The binder covers a patch of its target, a GNAT family acetyltransferase from Lachnospiraceae, that runs from a short helix near the N-terminus across exposed strands to a neighbouring loop. This surface mixes tyrosines with polar and charged side chains. The binder, a helical miniprotein of 94 residues, meets it mainly through its fourth helix. All structures and binding effects described here are computed rather than measured.

Target sequence: MITDHNLPLNYIKKENLTGSYQGMRFMFTKEEEGLLVYIWPEPYCFEKTEDAKKTAKLFDFSEEGKLAAIDWMNEQYQARKSEWQSAVDY

Starting binder sequence: SKKEIIREVMSILRKIAEEVESEENVESAAKAIVRLILKYARNDKFLEEYKDEIINELKRKVEKGKDSGLSPENVFNMVYDIILFKMVDYIESQ

The predicted pose of the binder on its target:
């Protein structure tokens, strides 16, 4: 599962932070005063992935908001597991 | 084919991730990634074509993010994103 390790808000307030978890790619970005989180299936980066494949949710830009975002990402991973698993089958 | 290129690139990324896992800091992670890109470029047409762009962009991102609490995993995720971006350029050029 995705954890709070290596997701520094001090970096995210300056630059988008991307990563992957078992076929699910994600991006943390600062949107005004909030933490906007995107998820989408591999293998393409955010800029090259169709908008229809992206799911987004806004959280508070705070450690509490980041923890809520991680919980949401793990819920989305489990709920849509076949979607992420098929993304790693190229 | 497109699928073969994607499999090749993802395999390279997994190998880099394994090597970076043992790095203790951002500097050593970045240096290891550069070394691996240059090593793999000897036998990989994608990396041979894009190595300089990938390395230069990684160095720029690491410099911009210094003092922000970055870790070796964050540096790997930077190069991951850069390589996926260039992979599309490579696919489109074939």

## Step 1: V88N

Binder residue V88, in helix 4, rests against the target's Y44 and K48. Of the starting design and the V88N variant, the starting design is predicted to bind far better. Asparagine reaches the same residues, but the binder's Y80 loses its hold on target S20. An amide is probably a poor substitute for valine's hydrocarbon beside an aromatic ring and a lysine's aliphatic stem.

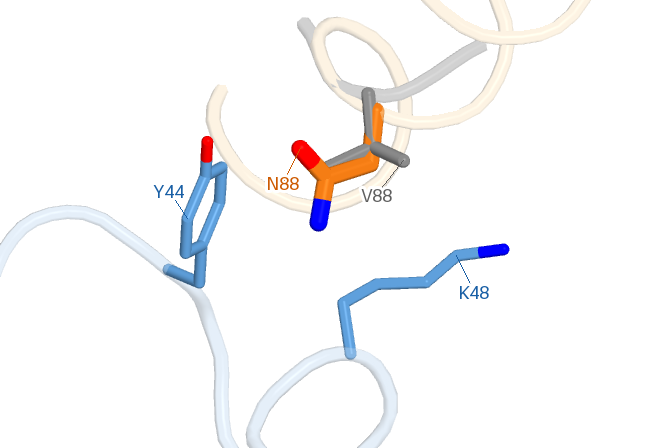
V88N beside target Y44 and K48, with the old side chain gray, the new one orange and target residues blue, as in all close-ups. These views use one predicted model apiece and draw its polar contacts as dashes; the discussion ignores those that don't recur across predictions.

## Step 2: D89N

The binder's next residue, D89, only grazes target K48. D89N is likely a setback. Asparagine keeps that marginal contact, while binder I6 parts from target Y90. Removing the negative charge may weaken an attraction to the lysine that needs no close contact.

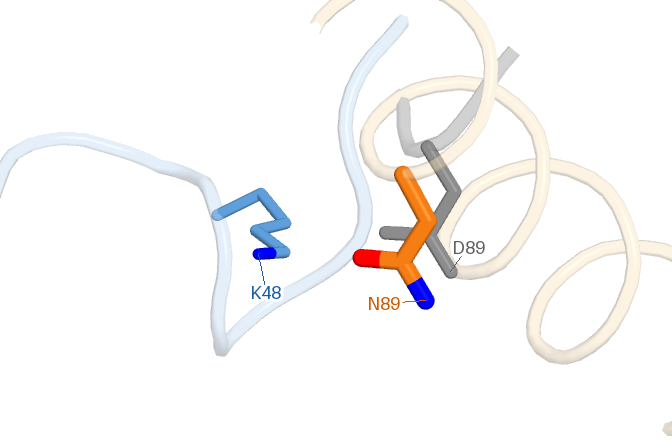
D89N near target K48.

## Step 3: M78Q

M78, in binder helix 4, lies against target Y11. With M78Q, the predicted affinity falls. Glutamine merely brushes the target's Y11, N16, L17 and T18, and binder Y80 loses its hydrogen bond to S20. New links from binder K61 to E15 and from the S68 backbone to Y11 do not compensate, suggesting that methionine's nonpolar contact with the ring matters.

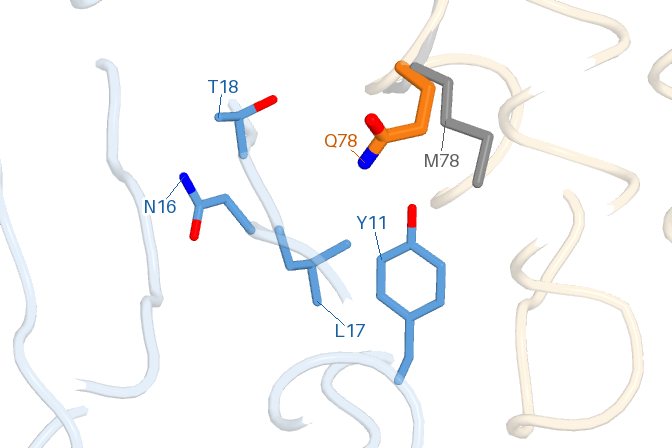
M78Q with target Y11, N16, L17 and T18.

## Step 4: M10V

In binder helix 1, M10 leans on the target's terminal Y90. Between the starting design and M10V, the prediction favors the starting design. Valine hardly reaches Y90, and the contacts of binder I6 with Y44 and of binder Y80 with S20 loosen. The shorter, branched side chain probably leaves this edge underfilled.

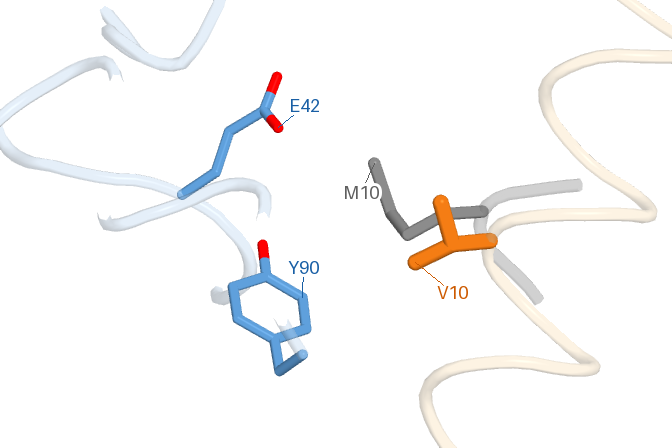
M10V with target E42 and Y90.

## Step 5: N74R

N74, in binder helix 4, sits against target N6 and hydrogen-bonds to its backbone. N74R is likely a loss. Arginine keeps that bond, adds one to the target's T18 backbone and lies along L17. However, binder K2, S68 and S71 lose their hydrogen bonds to Y44, K14 and N6, respectively, so accommodating the long side chain seems to cost more than it gains.

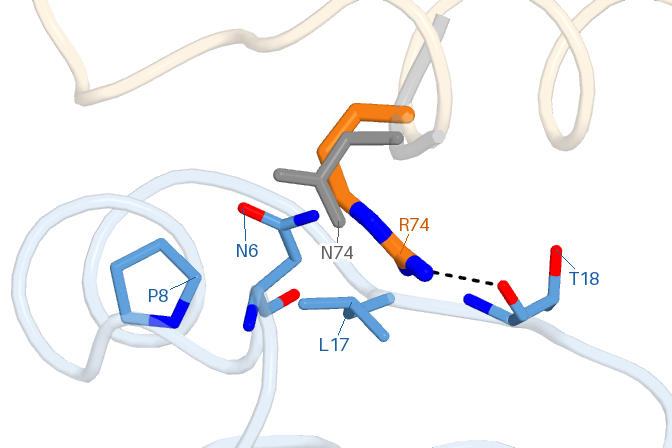
N74R among target N6, P8, L17 and T18.

## Step 6: M78W

This change places tryptophan at binder position 78, where methionine meets target Y11. With M78W, the computed affinity falls sharply. Tryptophan both touches and hydrogen-bonds to Y11, and binder L70 and D81 gain interactions with P8 and T18. Yet binder K2 loses its bond to Y44, and Y80 leaves S20. The rigid ring may shift the whole binder; together with the glutamine result, this suggests a site suited to a flexible, nonpolar side chain of moderate size.

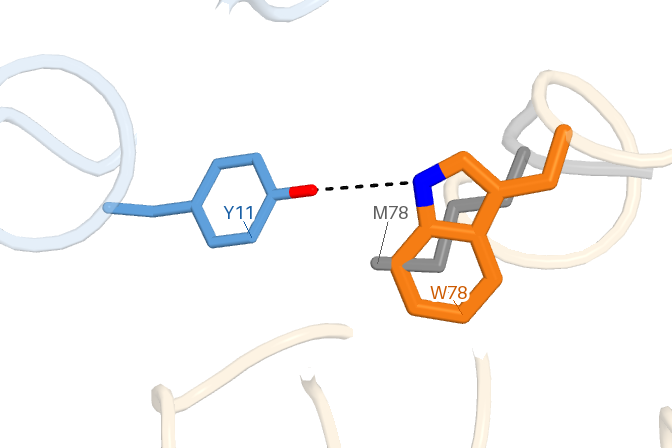
M78W against target Y11.

## Step 7: D81R

D81, midway along binder helix 4, touches target T18 and forms a salt bridge with R25, but also lies near the like-charged E47. Of the starting design and the D81R variant, the variant is the better predicted binder. Arginine gives up T18 and R25 for a salt bridge with E47, and binder K61 pairs with target E15. Turning a repulsion into an attraction plausibly helps. D81R is carried forward.

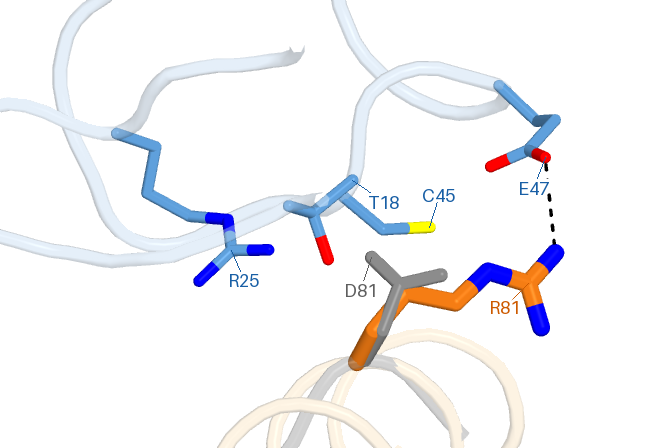
D81R among target T18, R25, C45 and E47.

## Step 8: E73S

Near the start of binder helix 4, E73 touches and hydrogen-bonds to target N6. E73S is likely a severe setback relative to the best design so far. The variant cannot be placed reliably on the target, so no contacts explain the result. Loss of the carboxylate is one possible cause.

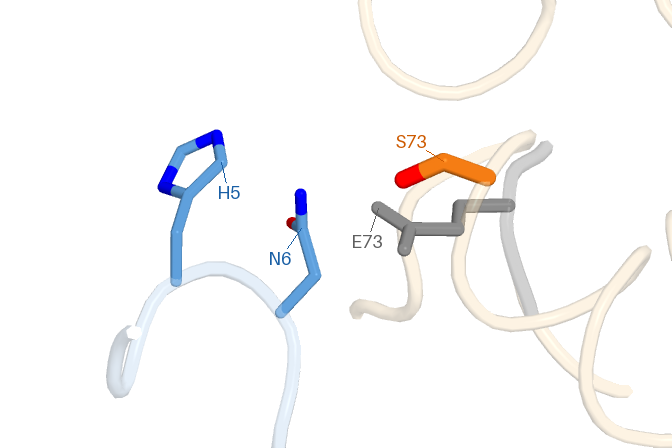
E73S near target H5 and N6.

## Step 9: L84M

In the best design so far, L84 of binder helix 4 rests on target R25. With L84M, the predicted affinity rises. Methionine settles against the target's P43 and C45, probably because its unbranched chain can bend toward this nonpolar part of the loop. Binder Y80 gains a hydrogen bond to the P43 backbone, M10 meets P43 and N77 meets T18, although helix 1 loses contacts made by K2, I6 and R7. L84M is kept alongside D81R.

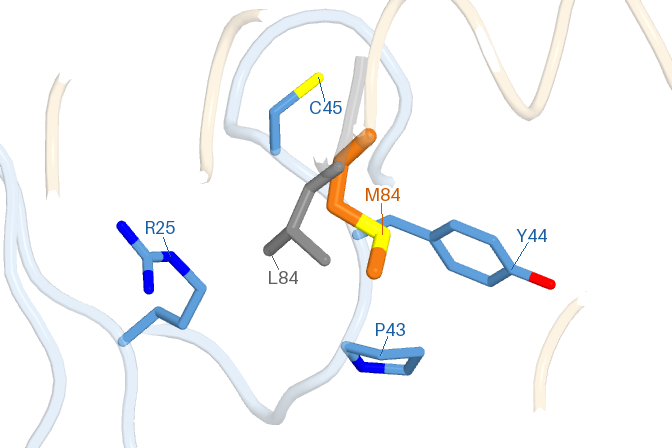
L84M with target R25, P43, Y44 and C45.

## Step 10: N77H

Binder N77 lies on the target strand at T18 and G19. Of the best design so far and the N77H variant, the former is expected to bind far better. No dependable model of the complex emerges for the variant. Because glycine lets the helix approach the strand closely, an imidazole ring may simply not fit.

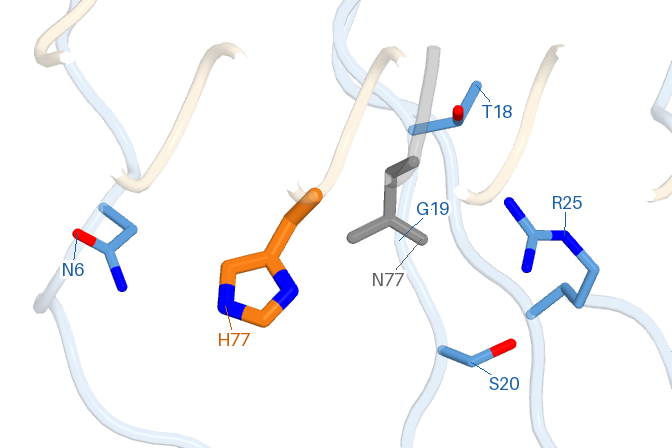
N77H, laid onto the earlier design's pose, with target N6, T18, G19, S20 and R25.

## Step 11: R81D

Binder R81 forms a salt bridge with target E47, and this change restores the original aspartate, now with M84 present. R81D is likely an improvement. Aspartate pairs with the target's R25, hydrogen-bonds to T18 and touches both T18 and C45, with no evident repulsion from E47. Since the opposite change was favored with L84, the preferred charge may depend on how residue 84 seats the helix. The reversion is kept, leaving L84M as the only difference from the start.

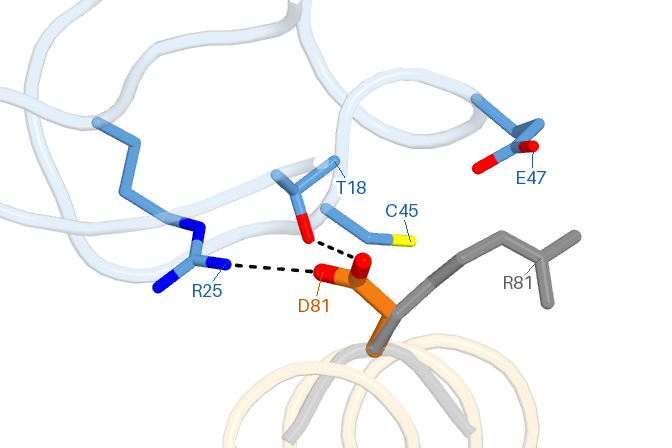
R81D among target T18, R25, C45 and E47.

## Step 12: G65F

G65, in binder helix 3, makes only glancing contact with target Y11. With G65F, the predicted affinity stays about where it was. Phenylalanine lies against the target's Y11 and E15, and binder K61 pairs with E15. These added contacts bring no clear benefit, for reasons the model leaves unclear, and glycine stays.

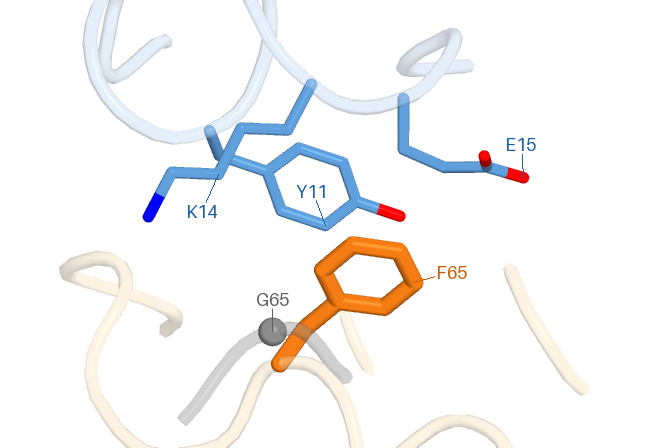
G65F with target Y11, K14 and E15.

## Step 13: S71T

S71, in the binder loop before helix 4, touches target N6 and hydrogen-bonds to it. Neither the best design so far nor the S71T variant is clearly the better predicted binder. Threonine keeps the contact without the hydrogen bond, which therefore appears dispensable on its own. Serine is retained.

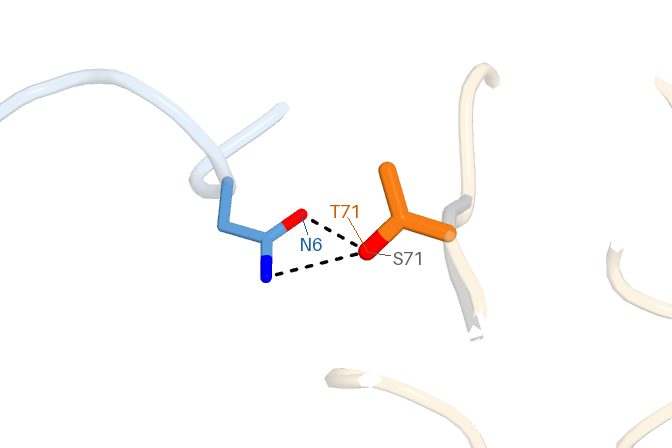
S71T beside target N6.

## Step 14: E73D

Binder E73 hydrogen-bonds to target N6 in the best design so far. E73D is likely a wash. The shorter aspartate scarcely reaches N6, and binder N74 takes over close contact with that residue from S71. Set against the serine result, this hints that negative charge matters more than the hydrogen bond, though the two changes were made in different designs. Glutamate stays.

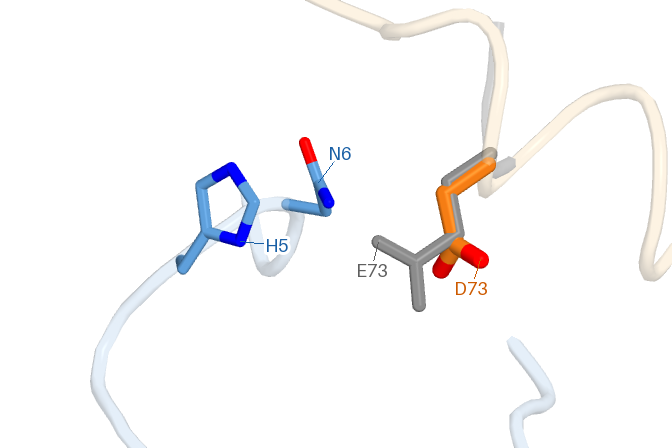
E73D near target H5 and N6.

## Step 15: K3R

K3, in binder helix 1, has no lasting contact with the target. With K3R, the computed affinity is essentially unchanged. Arginine also stays clear of the target and preserves the charge, so little effect is unsurprising. The change is not kept.

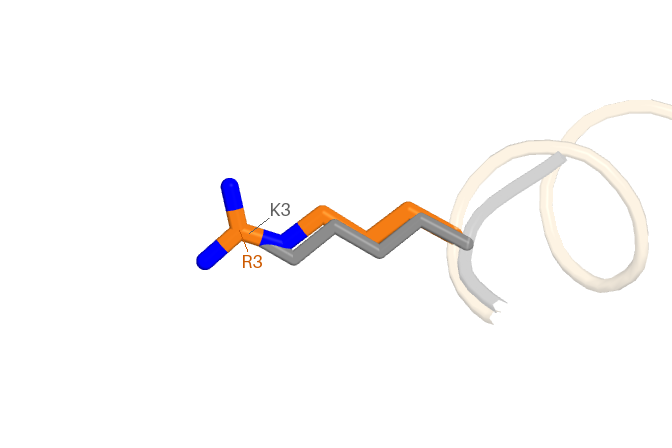
K3R, with no target residue close enough to be drawn.

## Step 16: N77A

This change shortens binder N77, which lies on target T18 and G19, to alanine. Of the best design so far and the N77A variant, neither has a clear predicted advantage. Alanine only skims the target's T18, G19 and R25. With histidine so strongly disfavored, the position seems to require a small size more than an amide. Asparagine remains.

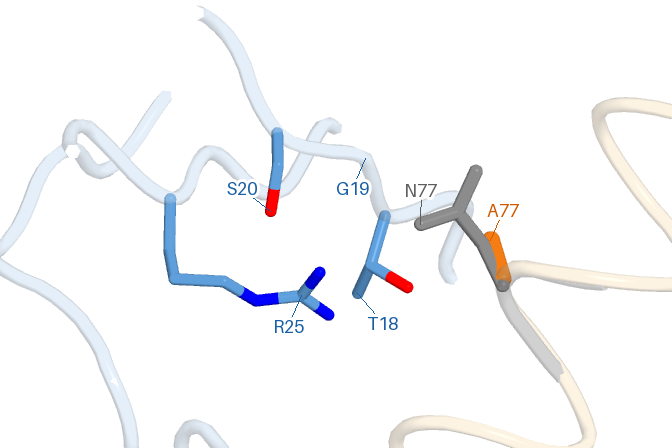
N77A with target T18, G19, S20 and R25.

## What the target favors

The best design overall is the one from step 11. It differs from the start only by L84M, yet is predicted to bind far better, with a reliably modelled interface.

Final binder sequence: SKKEIIREVMSILRKIAEEVESEENVESAAKAIVRLILKYARNDKFLEEYKDEIINELKRKVEKGKDSGLSPENVFNMVYDIIMFKMVDYIESQ

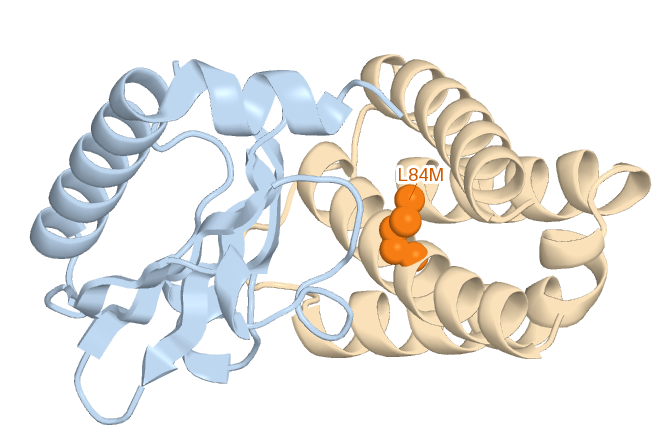
The whole final complex, with the target pale blue, the binder pale orange and the side chain that differs from the start as orange spheres.

The predictions favor an interface carried by binder helix 4, with nonpolar side chains at key points: methionine at 78 against target Y11, methionine at 84 against P43 and C45, and valine at 88 against Y44 and K48. Binder Y80, F85 and M87 add to the cover of that target loop, though they were not varied. With M84 present, aspartate is preferred at 81, pairing with target R25 and bonding to T18. Acidic residues are also favored at binder position 73, near target N6, and at 89, which forms a salt bridge with K48 in the final model. Position 77 suits a small residue over target G19, and 74 does better with asparagine than arginine.

The predictions argue against amides at binder positions 78 and 88, bulky side chains at 74, 77 and 78, removing the charge at 73 or 89, and shortening M10 to valine. The changes tried at 3, 65 and 71 make little computed difference, and extra contacts alone do not reliably improve predicted binding.